The site on the Sigma-W factor of Capnocytophaga canimorsus posed a mixed chemical problem. Its helices presented aromatic and aliphatic side chains among acidic, basic and amide groups, so a binder had to cover nonpolar surface while accommodating charges that are costly to remove from water.

Target sequence: MNNQEILSKKIKEAKEGNQKAFSYLLDEFWTDVYNFQQKRIGDENDVEDVVIQTFAKAFDKINTYNEEFAFKTWLIAISKNVHVDMIRDRKRSLLHTFRPEENEVITIADETPTVEDRLIIEQNLHRLLICIKQLKEPYRTIIQLRYLQEKSYKEIAEITANTLSNVKVVLLRAKKMLAEIIRNS

Starting design, a 90-residue helical minibinder: MSKEEIEKEVDRLSKVLKKVMKMKSVKEALRAIKREFKDTILSPSSIRKVRAFVIMLQKKLKKSGGKVDYEEELKRFRKLLRELFEEELQ

Predicted structure:
Amino acid sequence: MNNQEILSKKIKEAKEGNQKAFSYLLDEFWTDVYNFQQKRIGDENDVEDVVIQTFAKAFDKINTYNEEFAFKTWLIAISKNVHVDMIRDRKRSLLHTFRPEENEVITIADETPTVEDRLIIEQNLHRLLICIKQLKEPYRTIIQLRYLQEKSYKEIAEITANTLSNVKVVLLRAKKMLAEIIRNS
Amino acid sequence: MSKEEIEKEVDRLSKVLKKVMKMKSVKEALRAIKREFKDTILSPSSIRKVRAFVIMLQKKLKKSGGKVDYEEELKRFRKLLRELFEEELQ
Repeated sequence: MNNQEILSKKIKEAKEGNQKAFSYLLDEFWTDVYNFQQKRIGDENDVEDVVIQTFAKAFDKINTYNEEFAFKTWLIAISKNVHVDMIRDRKRSLLHTFRPEENEVITIADETPTVEDRLIIEQNLHRLLICIKQLKEPYRTIIQLRYLQEKSYKEIAEITANTLSNVKVVLLRAKKMLAEIIRNS
Repeated sequence: MSKEEIEKEVDRLSKVLKKVMKMKSVKEALRAIKREFKDTILSPSSIRKVRAFVIMLQKKLKKSGGKVDYEEELKRFRKLLRELFEEELQ
């Protein structure tokens, strides 16, 4: 049985409530989610808290996962949501103590789940694909390479014969256009 | 480590479930698990699984307004703990 077949089996078992399957998925994807969030969160205890809550939320929602997105991609989208929720909870606590703080605004803006993250979490690939098809080239291709095929910026630069800097600029523009298309759809 | 020692540890550790079910803060619950499990033979990976179980239970309690079968959840929690201890001793 290859790795993809094992993963599909474990996801099916997790949907049925099998604790060993939950344990397998947590072990398999822990490092991916941790590394993603570690780059964005300075406090190691906060990183671990976000990652654990990510898996707990994912396992609560596992019945809605249908394999149209990679499981890792789905977990990462959930982890962005969890992190924003933690920041918002922290702000509400600070407001209760009558201490308004501005520092988290910049972090929240950079890490706020995008409209496409919401579609990924909701497993609405059909809707997302329809919106992606409305993008003009080169924006459609670069979005597909980045988010559907999970290519790195370096790989995209090689595939599209572009510089790394140009890939970043074009991808940023493509994301803004996609978000607008999703909002108007 | 004997089966008797495992069951004794499972009994001791399972008591944390009742405390966590009363906690309002996810962060408080995660810290309680870390404190109760720090002197066990369980690996950090195993303790993460325990914390994920507890957080899922808290979410169920919140969604259901506290209408969760405690005895069934305790049975599931104890089964998880036994499996984790057995895995550590292999």

Every structure and effect here was computed, and none was confirmed by experiment. Each variant was made from the best design so far, called the reference, and compared with it.

## Variant 1: K34Q

K34Q pushed predicted binding downward. Lys34, on binder helix 2, had only grazed target Asn45, yet the glutamine variant could not be placed on the target with confidence. Losing a positive charge near an acidic stretch may have mattered, since the contact itself explained little. The starting design remained the reference.

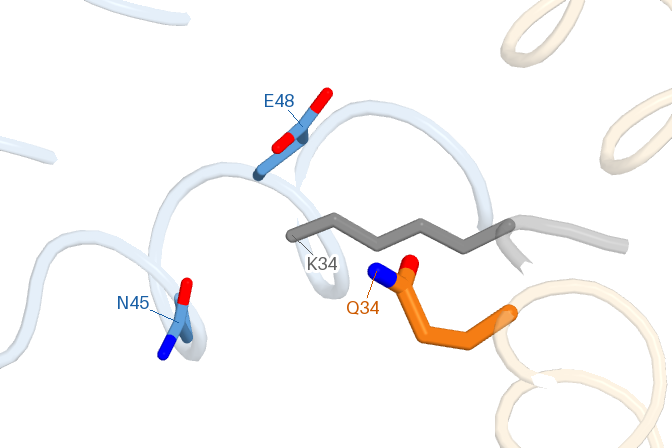
K34Q beside target Asn45 and Glu48, with the old side chain in gray, the new one in orange and target residues in blue. These views use one predicted model apiece and draw its polar contacts as dashes; the text counts only contacts that most of the models share.

## Variant 2: F53W

The F53W mutant was classed as affinity-enhancing in the prediction. Phe53, on binder helix 3, had rested against target Gln19, whereas the tryptophan only brushed it. The gains appeared elsewhere: binder Arg51 added a salt bridge to target Asp49, and binder Lys59 settled against target Lys57. The larger ring may therefore have helped by adjusting how the helix sat. F53W was carried forward.

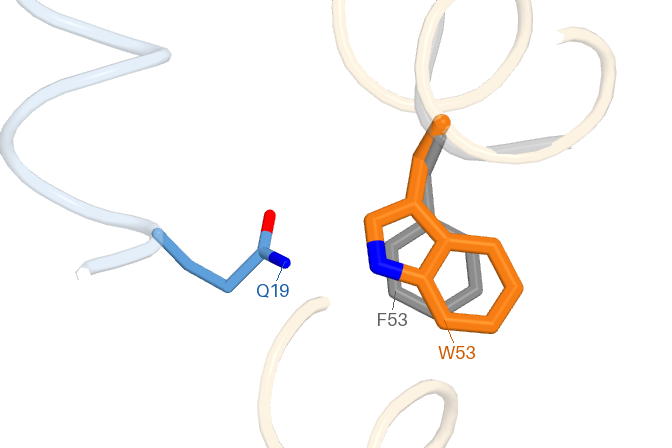
F53W beside target Gln19.

## Variant 3: I55K and E83Q

I55K with E83Q rendered the binder far less potent in predicted binding. On helix 3, Lys55 kept the isoleucine's contact with target Ala56 and added target Gln53; on helix 4, Gln83 barely reached target Lys20, against which the glutamate had packed. New salt bridges formed to target Asp46 and Asp60, but binder Val26, Leu30 and Lys59 lost their packing against target Gln53, Asp49 and Lys57, respectively. The added ion pairs apparently did not make up for the losses, and the pair was dropped.

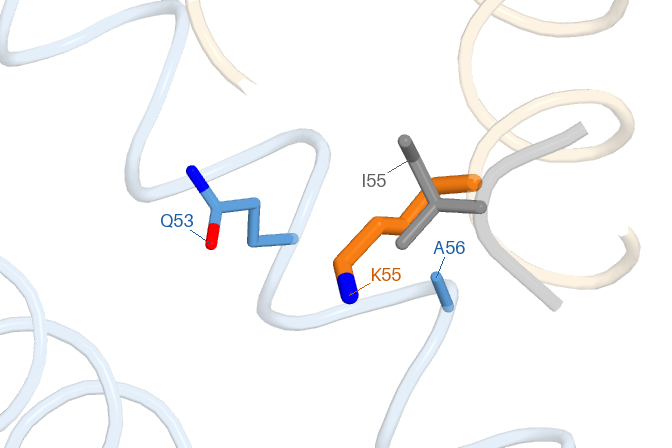
I55K with target Gln53 and Ala56.

## Variant 4: R48A

R48A drove predicted binding sharply downward. Arg48, on binder helix 3, had lain against target Trp30, and with alanine no reliable complex emerged. Arginine can lay its flat, charged end over an indole ring in a cation–π interaction, and a methyl group probably offered nothing comparable. The reference was unchanged.

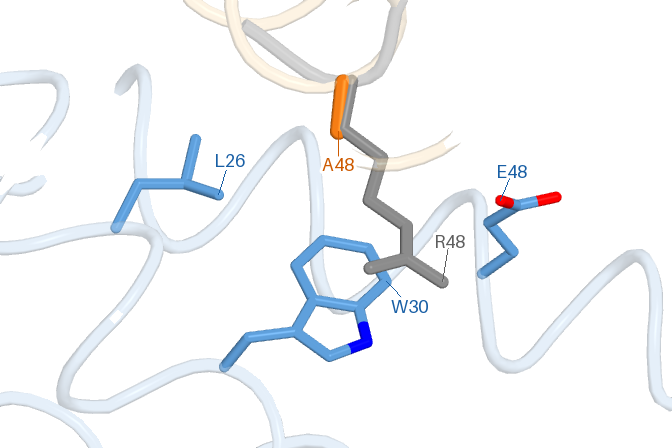
R48A laid onto the reference pose, with target Leu26, Trp30 and Glu48.

## Variant 5: R51N

The prediction classed R51N as strongly affinity-reducing. From binder helix 3, Arg51 had formed salt bridges with target Glu48 and Asp49 while leaning on target Ile52. The variant's placement was uncertain. Asparagine is short and neutral, so it presumably could neither pair with the acids nor cover the isoleucine as well. Arg51 stayed.

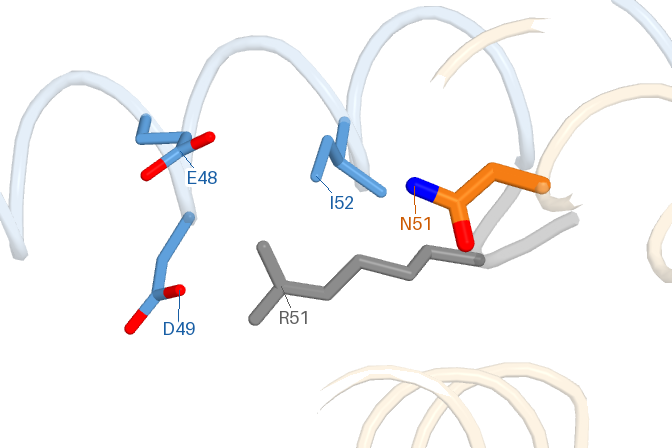
R51N with target Glu48, Asp49 and Ile52.

## Variant 6: A52R

A52R made the design a far weaker binder in the model. Ala52, on helix 3, had sat in light contact with target Leu26, Ile52 and Ala56, and arginine left the binding mode unresolved. A long, charged side chain probably did not fit this close, nonpolar space. The replacement was discarded.

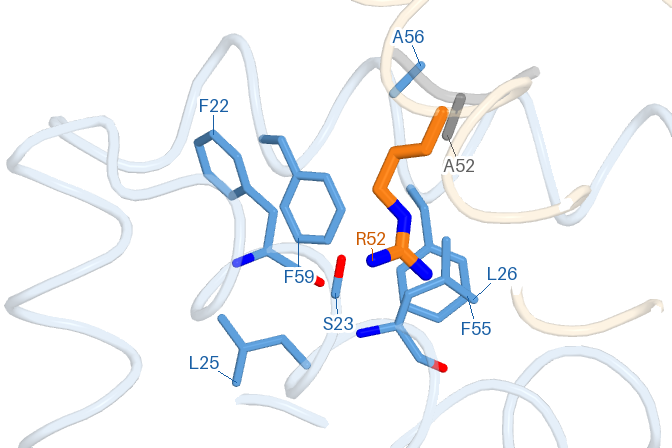
A52R laid onto the reference pose, among target residues including Phe22, Leu26, Phe55, Ala56 and Phe59.

## Variant 7: R48Y and I55V

Together, R48Y and I55V pushed expected binding steeply downward. These helix 3 positions had covered target Trp30 and Ala56, respectively, and the variant gave no dependable arrangement. Tyrosine removed a charge and valine shortened a nonpolar side chain, but their effects could not be separated. Neither was kept.

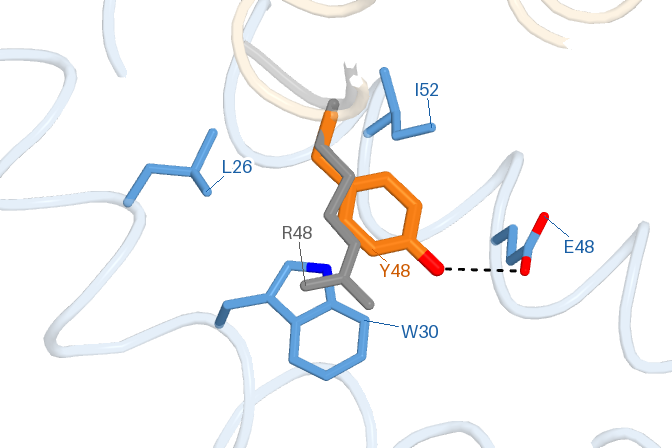
R48Y with target Leu26, Trp30, Glu48 and Ile52.

## Variant 8: R48I

R48I was computed to be strongly affinity-reducing. Without the arginine that had met target Trp30, the binder found no well-defined position. Isoleucine is hydrophobic but shorter, branched and uncharged, which suggested that nonpolar character alone was insufficient here. The reference stood.

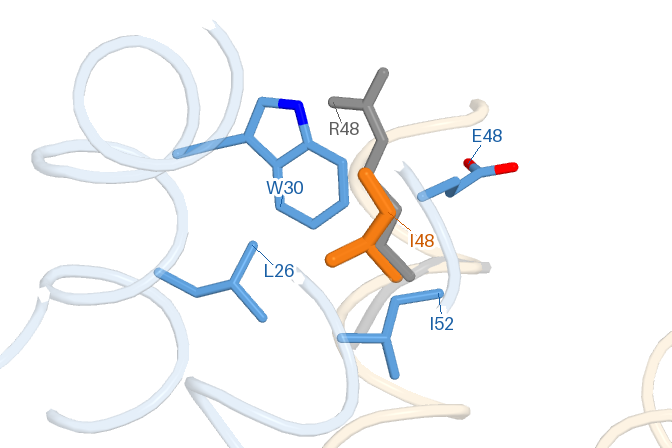
R48I laid onto the reference pose, with target Leu26, Trp30, Glu48 and Ile52.

## Variant 9: L30A

L30A left the binder about equally potent in predicted binding. Leu30, on helix 2, had rested on target Asp49 and Ile52, while alanine made no consistent contact. Meanwhile binder Trp53 gained packing against target Gln19 and Phe22, and binder Met56 against target Asp60, which may have offset the loss. With no clear advantage to alanine, the reference kept Leu30.

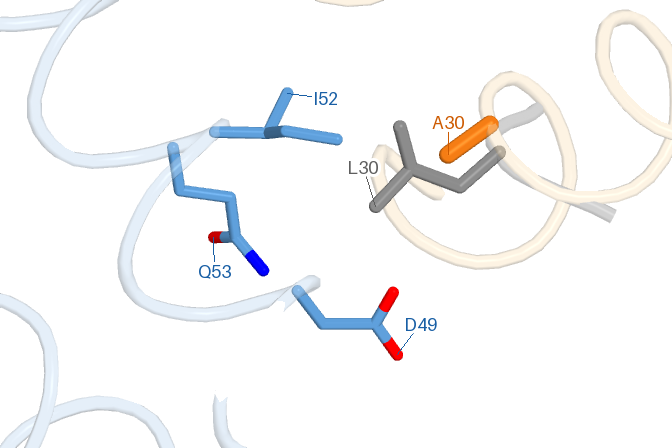
L30A with target Asp49, Ile52 and Gln53.

## Variant 10: R48Q and R51N

R48Q with R51N sent predicted binding far downward. The two binder arginines had engaged target Trp30, Glu48, Asp49 and Ile52, and the variant could not be positioned reliably. Neutral amides can donate hydrogen bonds but cannot form salt bridges. Because R51N alone had already been very damaging, the pair revealed little about glutamine itself. Both were dropped.

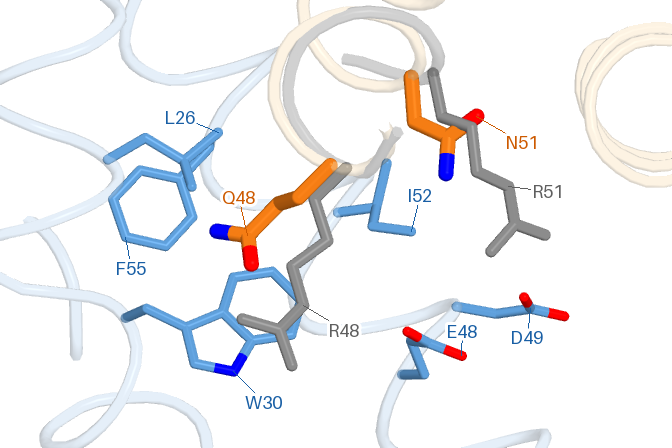
R48Q and R51N laid onto the reference pose, near target residues including Trp30, Glu48, Asp49 and Ile52.

## Variant 11: I55Y and K59R

The mutant carrying I55Y and K59R was predicted to be affinity-reducing. On binder helix 3, Tyr55 retained contact with target Ala56 and added target Gln53. Binder Lys59 had lain against target Ala56 and Lys57; arginine instead packed against Lys57 and Asp60, forming a salt bridge with the acid but bringing its charge close to the lysine's. Binder Val26 and Leu30 also lost their packing on target Gln53 and Asp49. Repulsion or a loosened helix 2 could have outweighed the gains, and the pair was set aside.

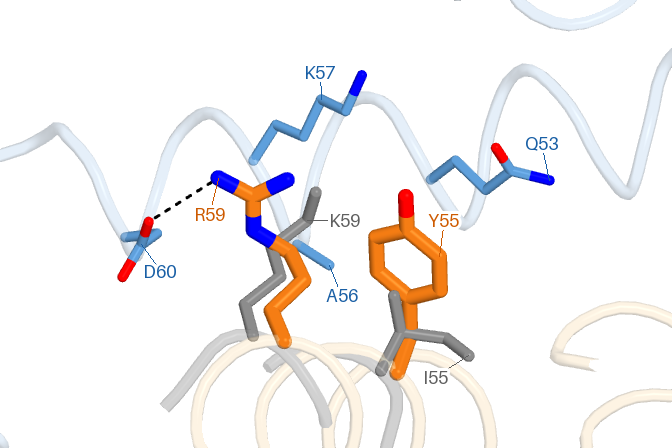
K59R and I55Y with target Gln53, Ala56, Lys57 and Asp60.

## Variant 12: L30Y and K49A

L30Y with K49A rendered modelled binding much weaker. Binder Leu30 had contacted target Asp49 and Ile52, while Lys49, on binder helix 3, had run along target Ser23 and Leu26 and paired with target Asp27. No trustworthy complex was obtained. Crowding by tyrosine and loss of the salt bridge were both plausible causes, and neither replacement was retained.

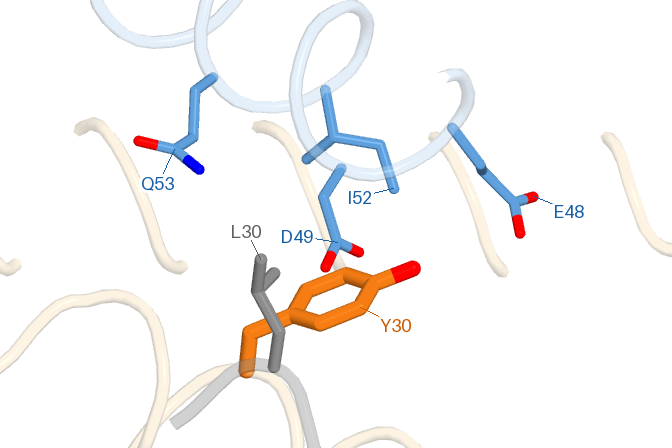
L30Y laid onto the reference pose, with target Glu48, Asp49, Ile52 and Gln53.

## Variant 13: R48L and K63H

R48L and K63H pushed computed binding sharply downward. Binder Arg48 had met target Trp30, and Lys63, farther along helix 3, had formed a salt bridge with target Asp60. The variant's position was ill-defined. Earlier results made the loss of Arg48 a likely cause, though the mostly neutral histidine may have contributed. The reference did not change.

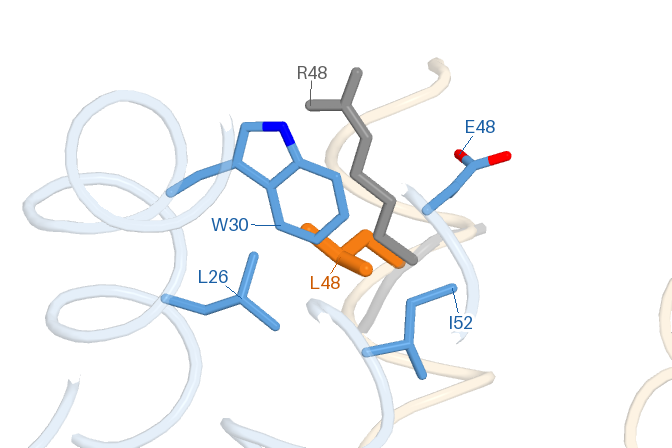
R48L laid onto the reference pose, with target Leu26, Trp30, Glu48 and Ile52.

## Variant 14: A52G

The model classed A52G as strongly affinity-reducing. Binder Ala52 had only skimmed target Leu26, Ile52 and Ala56, yet glycine gave no convincing bound structure. Those light contacts hardly explained so large an effect. Removing the methyl group may have left a gap or destabilized helix 3, since glycine is a poor helix former. Alanine stayed.

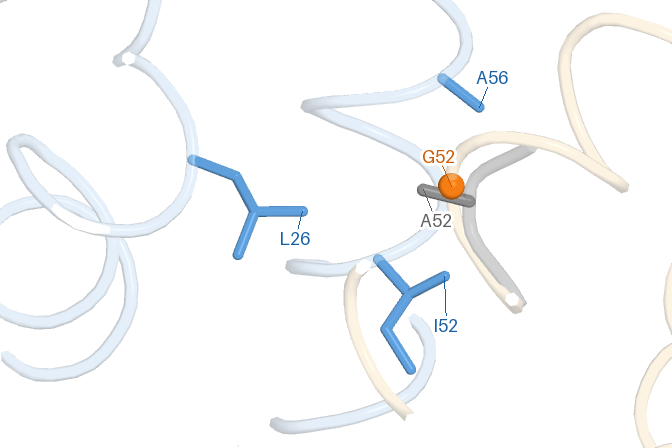
A52G laid onto the reference pose, with target Leu26, Ile52 and Ala56.

## Variant 15: R48F

R48F rendered the binder far less potent by prediction. Phenylalanine could in principle have stacked on target Trp30 in place of arginine, but no secure placement resulted. Alongside the alanine and isoleucine results, this suggested that the position needed arginine's charge, reach or both. Arg48 was retained.

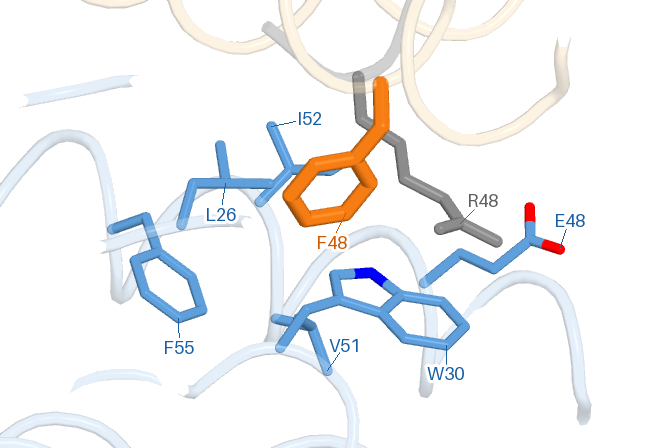
R48F among target residues including Leu26, Trp30, Glu48 and Ile52.

## Variant 16: M56L and F77S

M56L with F77S pushed predicted binding sharply upward. On binder helix 3, Met56 had contacted target Phe22, Ala56 and Phe59; leucine kept the latter two and exchanged Phe22 for Asp60. On binder helix 4, Phe77 had made no lasting target contact, while serine lightly touched target Gln19. Binder Trp53 now packed against target Gln19 and Phe22, and binder Leu30 reached target Gln53. The binder seemed to have settled more snugly, though neither replacement could be credited alone. Both entered the reference.

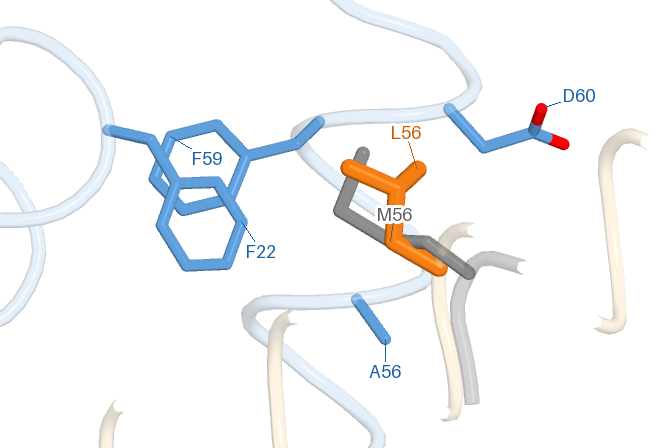
M56L with target Phe22, Ala56, Phe59 and Asp60.

## Variant 17: A52G and K59L

A52G with K59L was classed as strongly affinity-reducing in the computation. In the new reference, binder Ala52 had packed against target Phe22, and binder Lys59 against target Ala56, Lys57 and Asp60. The variant's binding mode was uncertain. Glycine had already been costly alone, so the effect of placing leucine at this charged edge remained unknown. Neither was adopted.

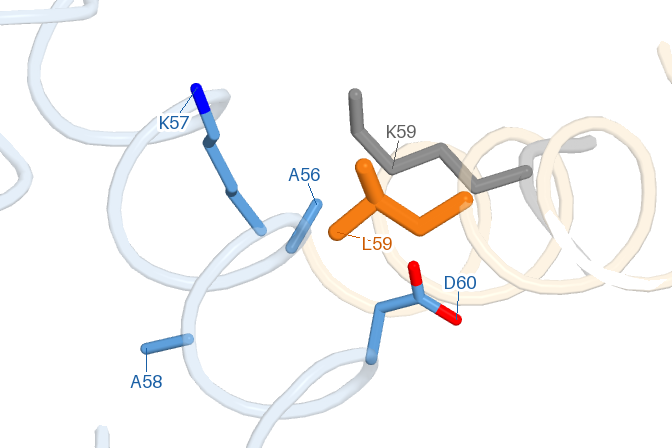
K59L laid onto the reference pose, with target Ala56, Lys57, Ala58 and Asp60.

## The final design and the target's preferences

The best design carried F53W, M56L and F77S. Its predicted binding was far better than that of the start, and its interface was modelled with confidence.

Final sequence: MSKEEIEKEVDRLSKVLKKVMKMKSVKEALRAIKREFKDTILSPSSIRKVRAWVILLQKKLKKSGGKVDYEEELKRSRKLLRELFEEELQ

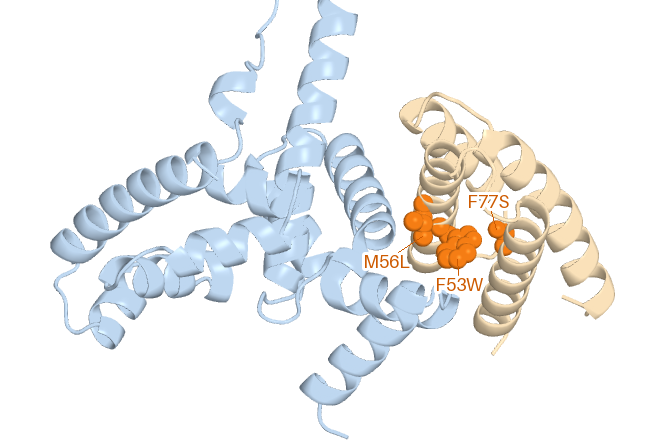
The whole final complex, with the target in pale blue, the binder in pale orange and the side chains that differ from the start as orange spheres.

The predictions favored a binder whose helix 3 carried most of the interface, with long, positive side chains flanking a compact nonpolar center. The clearest preferences were for Arg48 against target Trp30, Arg51 pairing with target Glu48 and Asp49, and a small, helix-forming Ala52 against target Phe22. Binder Lys49 and Lys63 paired with target Asp27 and Asp60, although neither was replaced alone.

In the center, the predictions preferred tryptophan to phenylalanine at binder position 53, by target Gln19 and Phe22. They also favored Leu56 over target Ala56 and Phe59, tested only together with binder Ser77. The best design kept Ile55 and Lys59, as every pair of replacements involving either fared worse. On binder helix 2, Lys34 near target Asn45 was preferred to glutamine, while Leu30 tolerated trimming to alanine.

The predictions argued against neutral replacements for Arg48 or Arg51, against arginine or glycine at binder position 52, and against combinations that added salt bridges while giving up the packing of helix 2.